Designing a nanobody against MutT

The nanobody covers a helix near the C-terminus of the DNA mismatch repair protein MutT, along with the flanking loops and a little of the nearby strands. The target chain shown may be one domain of the protein.

Target sequence: MPIPDFIVEIRRKIGTDPLWLPGVKAAVTRENQGTEVLLVQRADNGKWTLPAGILEPGEEPAVGCMREVLEETGIEARVTKLAGIATTDLMVYPNGDQAQYLDIIFALEYFSGTAHVADDENLAVQWSKVDDLPADCPPKHRRAIEWALDNSPAPKFVT

Starting nanobody: EVQLVESGGGLVQPGGSLRLSCTASGMIDRILIMGWYRQAPGNQRELAATINSRGTTEYADSVKGRFTISRDKNTVYLQMNSLKPEDTAVYYCHLFALLSKRTFGIYWGQGTQVTVSS

Co-folded model of the target and the binder:
């Protein structure tokens, strides 16, 4: 997944300094003898996380979320609700770049495709049972899954 | 309706121990994750310890080796040893549960104060 052009331009001016950016997190689910969620294993830290990415300038968040899922995993999914809004921890990438995100979390339902590694940012892609998530799935990603699955249609937030 | 009943907590000296408990009741098909989050004044609520339906535990780095979570049916216990002043917070029981086919719920306890001071 290429770094967006607007980020490349900013990095020429600020180097690796922290950026505050809009991001999306995708909780894609399907039913397969119980509820499963789509996870990716990040190449940079080996952890199992939700598909996620940076919104392009002018891109609607739900559209960007579906785009990121397709680009990372080959899965077509449809947004079913806004699960919530939060912030990420500060991310420090292998090249030294630093960013922290407004974290827009969507629930999505699987529509079509076979999950596979579709970009260079991930080592693996899998469907995981929501009651047996990988041990190295970070707490904020587990929270996002809970928010996405919660029966309430109202989006969640931290106060 | 689902209810969480918390107990434990209180005032303790540094190096002391406390044990929290939380019991879930109501129409619950299966408990998926249960545990404790904590919130100190001026801070955001953070995970302290959770246990899932298979017995897998997760701990915040700040409490590893000092806190132990366990579960007996619908009750979770948090054994807090070697307590430090920075553990002072309100501790909230957390439940993520399957209520019926494809229906999930998130529930929070009312909170239990833990104060560690000399």
């Amino acid at each position: 997944m290429p770094i967006p052009d607007f980020i490349v331009e900013i990095r020429r001016k600020i180097g690796t300094d922290p950026l505050w950016l809009p991001g999306v997190k995708a909780a894609v689910t399907r039913e397969n003898q119980g509820t499963e969620v789509l996870l990716v294993q990040r190449a940079d830290n080996g952890k199992w996380t939700l598909p996620a990415g940076i919104l392009e300038p002018g891109e609607e968040p739900a559209v960007g979320c579906m785009r990121e899922v397709l680009e990372e995993t080959g899965i077509e999914a449809r947004v079913t609700k806004l699960a919530g809004i939060a912030t990420t921890d500060l991310m420090v990438y292998p090249n030294g770049d630093q960013a922290q995100y407004l974290d827009i979390i969507f629930a999505l339902e699987y529509f079509s495709g076979t999950a596979h590694v579709a970009d260079d940012e991930n080592l693996a892609v899998q469907w995981s049972k929501v009651d047996d998530l990988p041990a190295d799935c970070p707490p904020k990603h587990r929270r996002a899954i809970e928010w996405a699955l919660d029966n309430s249609p109202a989006p969640k937030f931290v106060t | 309706e689902v209810q969480l009943v918390e107990s434990g907590g209180g005032l303790v000296q540094p190096g002391g121990s406390l044990r929290l408990s939380c019991t879930a009741s109501g129409m619950i098909d299966r408990i998926l994750i249960m545990g404790w989050y904590r919130q100190a004044p001026g801070n955001q609520r953070e995970l302290a310890a959770t246990i899932n339906s298979r017995g897998t535990t997760e701990y915040a780095d700040s409490v590893k080796g000092r806190f132990t979570i366990s579960r007996d049916k619908n009750t979770v216990y948090l054994q807090m040893n070697s307590l430090k002043p920075e553990d002072t917070a309100v501790y909230y029981c957390h439940l993520f549960a399957l209520l019926s086919k494809r229906t999930f719920g998130i529930y929070w306890g009312q909170g239990t104060q833990v104060t560690v001071s000399s």

Every structure and outcome here comes from computer prediction, not measurement. Residues are numbered sequentially along each chain, without an antibody numbering scheme. All mutations are in the binder, and each mutant is built on and compared with the reference, the best design so far.

Mutant 1. In the binder's CDR3, Gly105 grazes target Asp150, while Ile106 rests against target Glu146, Trp147 and Asp150 and makes a backbone hydrogen bond to Asp150. Is Gly105→Pro/Ile106→Thr predicted to improve on the reference?

Prediction: No, it is a step backward, with no reliable binding pose. Proline may constrain the loop, or threonine may offer too little nonpolar surface, but the two effects cannot be separated.

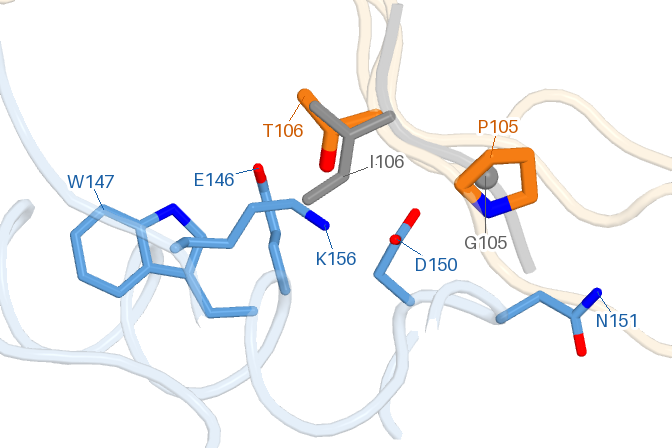
Gly105→Pro/Ile106→Thr overlaid on the reference pose near target Glu146, Trp147 and Asp150, with old side chains gray, new ones orange and target residues blue. Each close-up shows one of several predicted models, with close polar atoms joined by dashes; the text goes by what most predictions agree on, which may be fewer bonds.

Mutant 2. Binder Phe96, also in CDR3, lies against target Glu146 and Leu149, near the patch Ile106 covers. How does Phe96→Tyr/Ile106→Val alter the modelled interaction?

Prediction: The interaction is diminished, and the binder's placement becomes uncertain. Either the added hydroxyl or the shortened side chain could disturb a close fit against the helix.

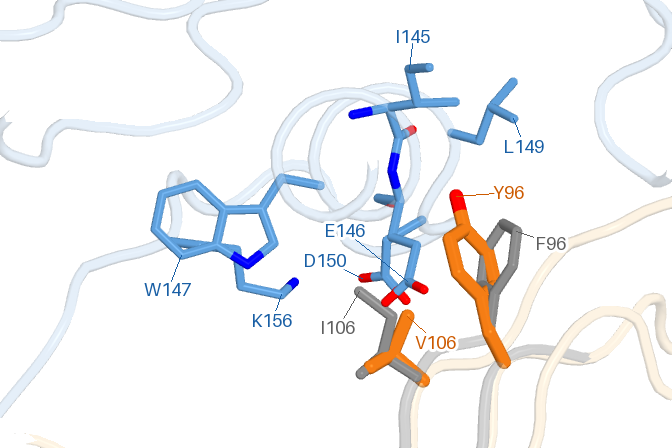
Phe96→Tyr/Ile106→Val overlaid on the reference pose near target Glu146, Trp147 and Leu149.

Mutant 3. Binder Leu32 in CDR1 touches target Asp131, and Glu58 in CDR2 forms a salt bridge with target Arg142. What does Leu32→Ile/Glu58→Tyr do to predicted affinity?

Prediction: It raises it, and this mutant becomes the reference. Ile32 keeps the Asp131 contact, while Tyr58 trades the salt bridge for packing against target Pro139 and Arg142. Aromatic rings pair well with proline, which may explain the gain, though neither mutation is tested alone.

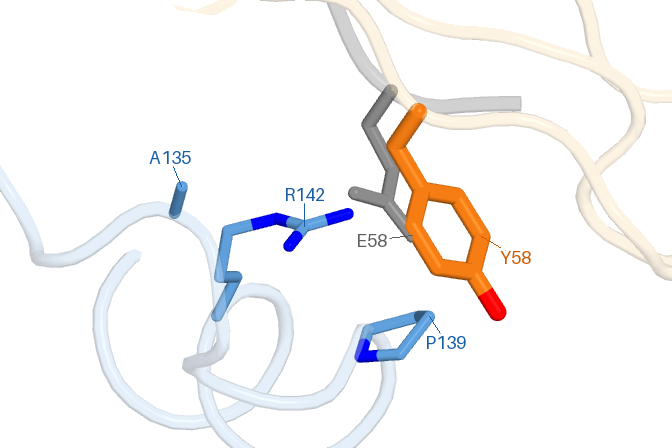
Glu58→Tyr beside target Ala135, Pro139 and Arg142.

Mutant 4. Binder Gly105 has no side chain and only brushes target Asp150. Imagine a binder differing from the reference only by Gly105→Leu: how would its predicted affinity compare?

Prediction: It is much lower, and no dependable pose emerges. The contacts do not explain why, though the loop as it stands may struggle to accommodate leucine.

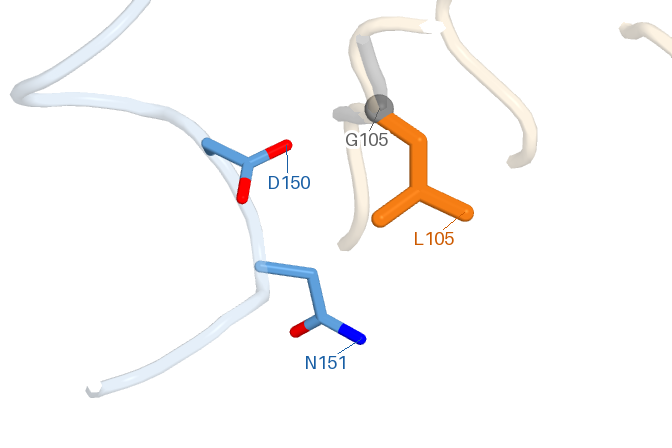
Gly105→Leu overlaid on the reference pose near target Asp150 and Asn151.

Mutant 5. Binder Arg54 in CDR2 lies against target Asp132 and forms a salt bridge with it. Would Arg54→Lys be expected to help or hurt the interaction?

Prediction: It helps, and Lys54 is carried forward. Lysine still touches Asp132 and keeps a positive charge beside this acidic loop, although this model shows no salt bridge. The contacts give no clear reason for the gain.

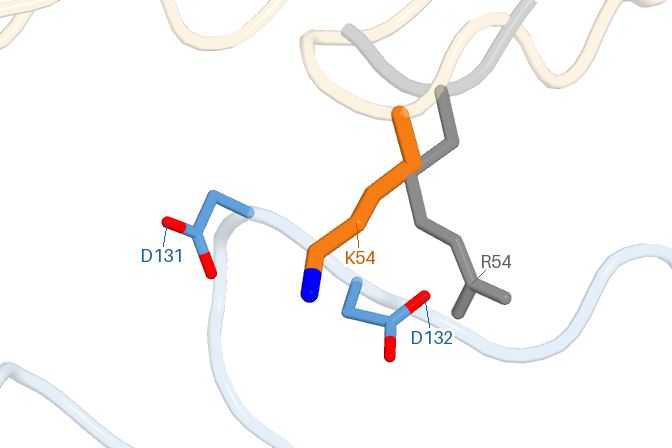
Arg54→Lys beside target Asp131 and Asp132.

Mutant 6. Binder Gly105 still sits at the edge of target Asp150. Does Gly105→Asp make the binder stickier in the model?

Prediction: No, it is far less sticky, with no trustworthy pose. A new carboxylate beside Asp150 would plausibly be repelled. The reference stays.

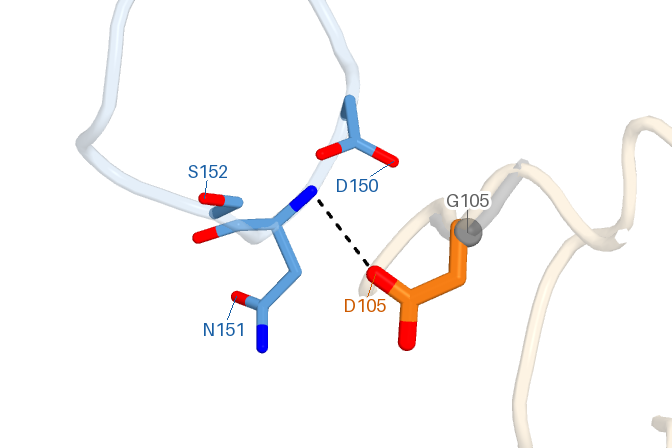
Gly105→Asp near target Asp150, Asn151 and Ser152.

Mutant 7. The ring of binder Phe96 covers target Glu146 and Leu149. Is Phe96→Val predicted to be an improvement?

Prediction: No, it is a large step backward, and the model cannot place the binder with confidence. Valine is hydrophobic but probably too short to cover the same surface. Together with mutant 2, this suggests a site suited to phenylalanine's size and nonpolar ring.

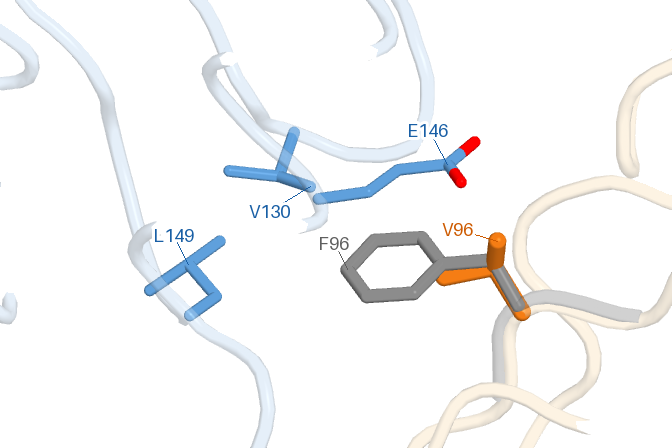
Phe96→Val overlaid on the reference pose near target Val130, Glu146 and Leu149.

Mutant 8. Binder Tyr58 rests on target Pro139. How does Tyr58→Phe alter the computed interaction?

Prediction: It leaves it essentially unaltered, so Tyr58 stays. Phe58 makes only glancing contact with target Ala135 and Arg142. The hydroxyl appears dispensable, and the exact fit against Pro139 may matter little.

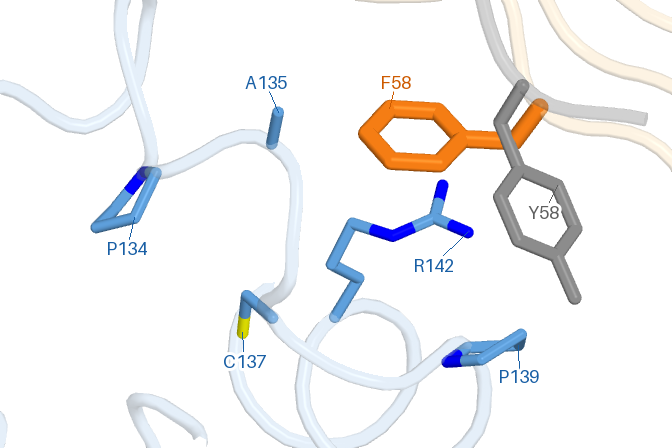
Tyr58→Phe near target Ala135, Pro139 and Arg142.

Mutant 9. Binder Phe104 in CDR3 nestles against target Thr35 and Leu149, and its backbone hydrogen-bonds to that of target Asn151. What does Phe104→Asn do to predicted affinity?

Prediction: It reduces it sharply, leaving no credible pose. Asparagine could in principle keep the backbone bond, so the likelier cause is replacing a large hydrophobic ring with a small polar group.

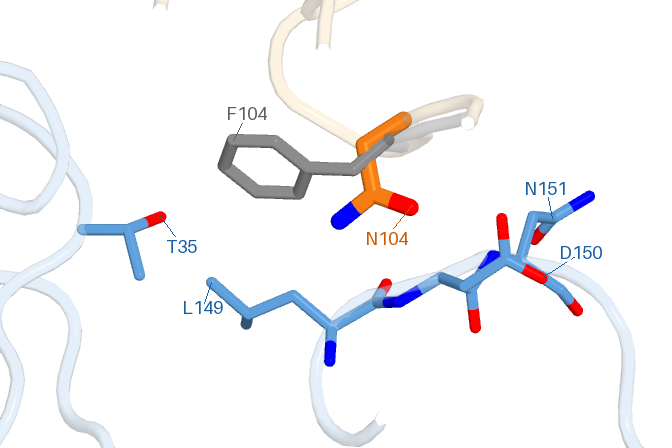
Phe104→Asn overlaid on the reference pose near target Thr35, Leu149 and Asn151.

Mutant 10. Binder Thr103 in CDR3 leans on target Asn151. If Thr103→Asp were the only change, how would predicted affinity compare with the reference?

Prediction: It is much lower, and the pose is unresolved. The target carries Glu31 and Asp150 in this region, so an added negative charge may be unwelcome.

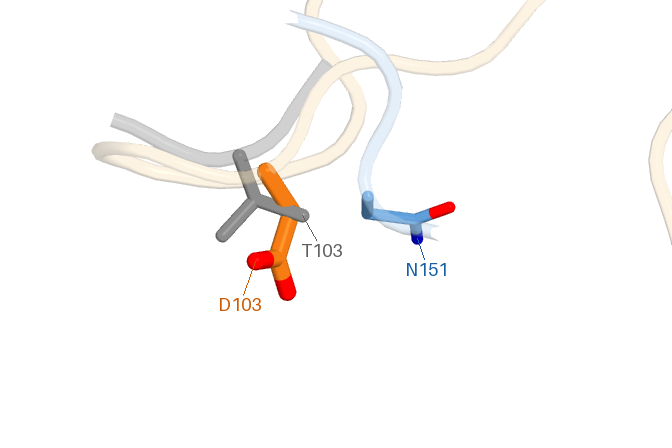
Thr103→Asp near target Asn151.

Mutant 11. Binder Thr103 contacts target Asn151, and Gly105 just reaches target Asp150. Would Thr103→Asn/Gly105→Leu be expected to help or hurt?

Prediction: It helps, and both mutations enter the reference. Asn103 hydrogen-bonds to Asn151, using a neutral amide where mutant 10 had a charge, and Leu105 settles against target Asn151 and Ser152. Leucine alone fared badly in mutant 4, so its effect depends on context. Asn103 may arrange the loop to accept it, but Asn103 is never tested alone, and position 54 has also changed since then.

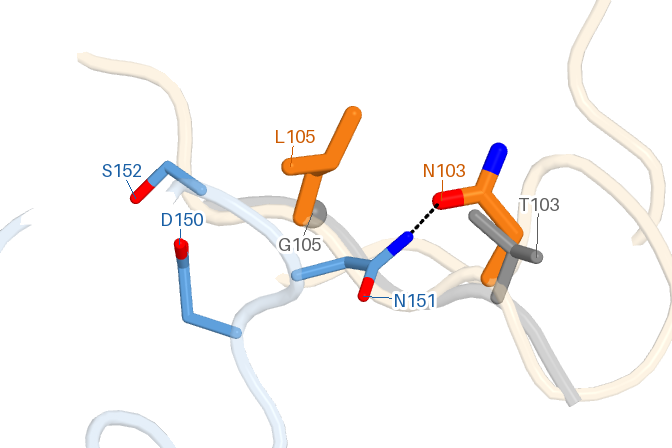
Thr103→Asn/Gly105→Leu beside target Asp150, Asn151 and Ser152.

Mutant 12. Binder Ile33 in CDR1 skims target Glu146. Phe104 now contacts target Thr35, Val130 and Leu149 and keeps its backbone bond to Asn151. Does Ile33→Ala/Phe104→Pro make the modelled binder stickier?

Prediction: No, it is much less sticky, with no convincing pose. Proline removes both the aromatic ring and the backbone NH. Mutant 9 makes position 104 the likelier culprit, though Ala33 may contribute.

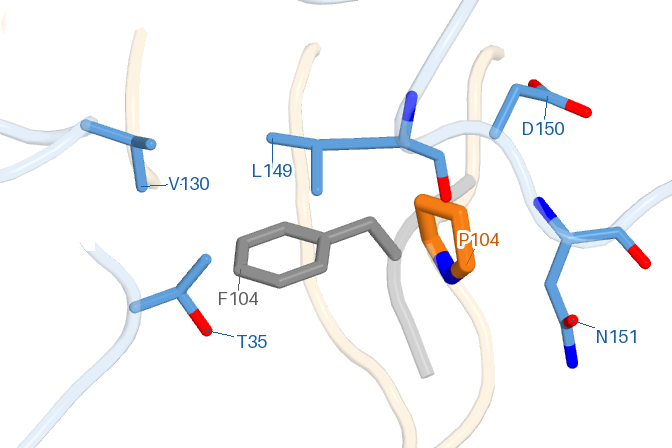
Phe104→Pro overlaid on the reference pose near target Thr35, Val130, Leu149 and Asn151.

Mutant 13. Binder Tyr58 covers target Pro139, and Phe104 lies among target Thr35, Val130 and Leu149. Is Tyr58→Asn/Phe104→Ala predicted to improve on the reference?

Prediction: No, it falls far behind and lacks a reliable pose. Two aromatic contacts go at once. Losing Phe104 could be enough to explain this, so the result says little about Asn58.

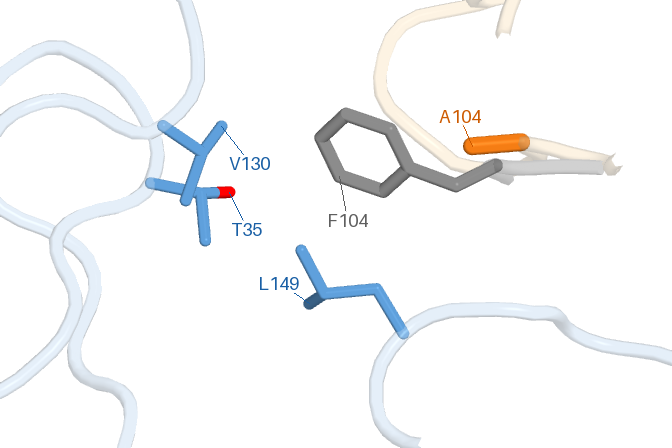
Phe104→Ala overlaid on the reference pose near target Thr35, Val130 and Leu149.

Mutant 14. In the current reference, binder Lys54 touches target Asp132 and makes a salt bridge with it. How does Lys54→Tyr alter the predicted interaction?

Prediction: The interaction is greatly diminished, and the binder has no well-defined position. Arginine and lysine both support a pose, so this acidic loop probably favors a flexible, positive side chain over a neutral ring.

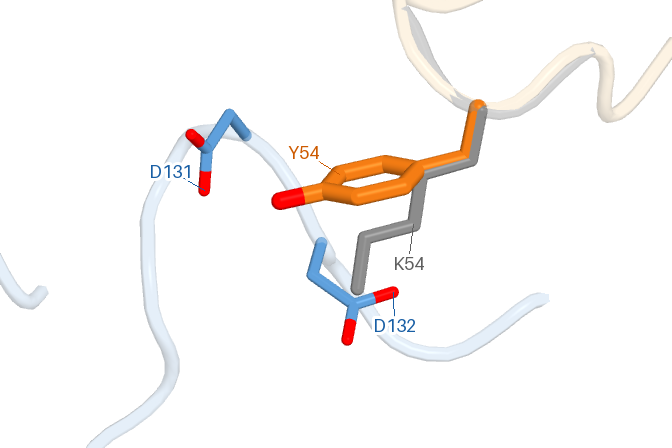
Lys54→Tyr overlaid on the reference pose near target Asp131 and Asp132.

Mutant 15. Binder Ile33 makes only slight contact with target Glu146. What does Ile33→Asp do to predicted affinity?

Prediction: It raises it, and Asp33 is kept. The new carboxylate forms a salt bridge with target Arg142, which lost its Glu58 partner in mutant 3, and binder Thr56 gains a contact with target Ala135. These gains apparently outweigh the like charge of nearby Glu146.

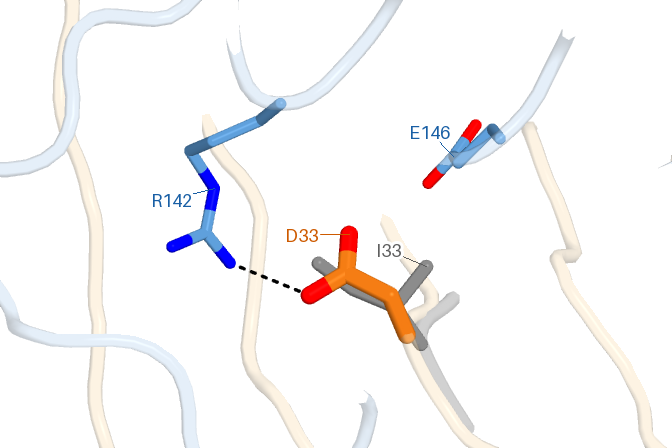
Ile33→Asp beside target Arg142 and Glu146.

The best design is mutant 15, which carries Leu32→Ile/Ile33→Asp/Arg54→Lys/Glu58→Tyr/Thr103→Asn/Gly105→Leu. It is predicted to bind far better than the starting nanobody, and its interface is modelled with confidence.

Final nanobody: EVQLVESGGGLVQPGGSLRLSCTASGMIDRIIDMGWYRQAPGNQRELAATINSKGTTYYADSVKGRFTISRDKNTVYLQMNSLKPEDTAVYYCHLFALLSKRNFLIYWGQGTQVTVSS

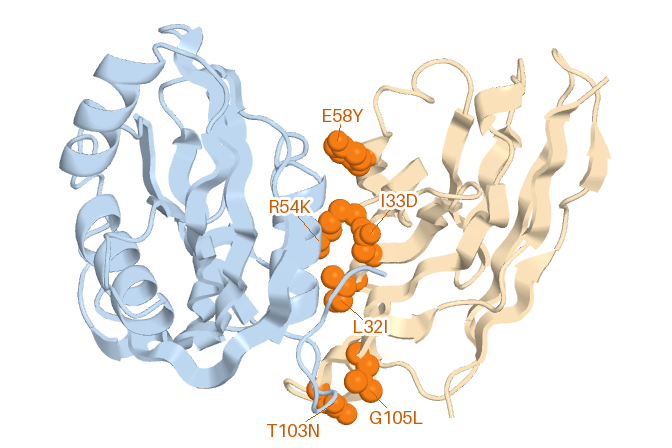
The whole final complex, with the target pale blue, the binder pale orange and side chains that differ from the start as orange spheres.

The predictions favor a hydrophobic core in the binder's CDR3: Phe96 over target Glu146 and Leu149, and Phe104 against target Thr35, Val130 and Leu149. Ile106 beside target Trp147 also seems worth keeping, though it is only changed alongside other residues. At target Asn151 and Ser152, the favored choice is binder Asn103 and Leu105 as a pair.

Around this core, the predictions favor matched charges: binder Lys54 at target Asp132, and binder Asp33 at target Arg142. Tyrosine and phenylalanine serve about equally at binder position 58. Binder Arg30, Ser53, His94 and Arg102 make polar contacts with target Asp131, Glu146 and Glu31 in both the starting and final models, but their importance is untested.

The changes to avoid, on these predictions, are smaller or more polar replacements for either core phenylalanine, aspartate at 103 or 105, tyrosine at 54, and Leu105 without its partner Asn103.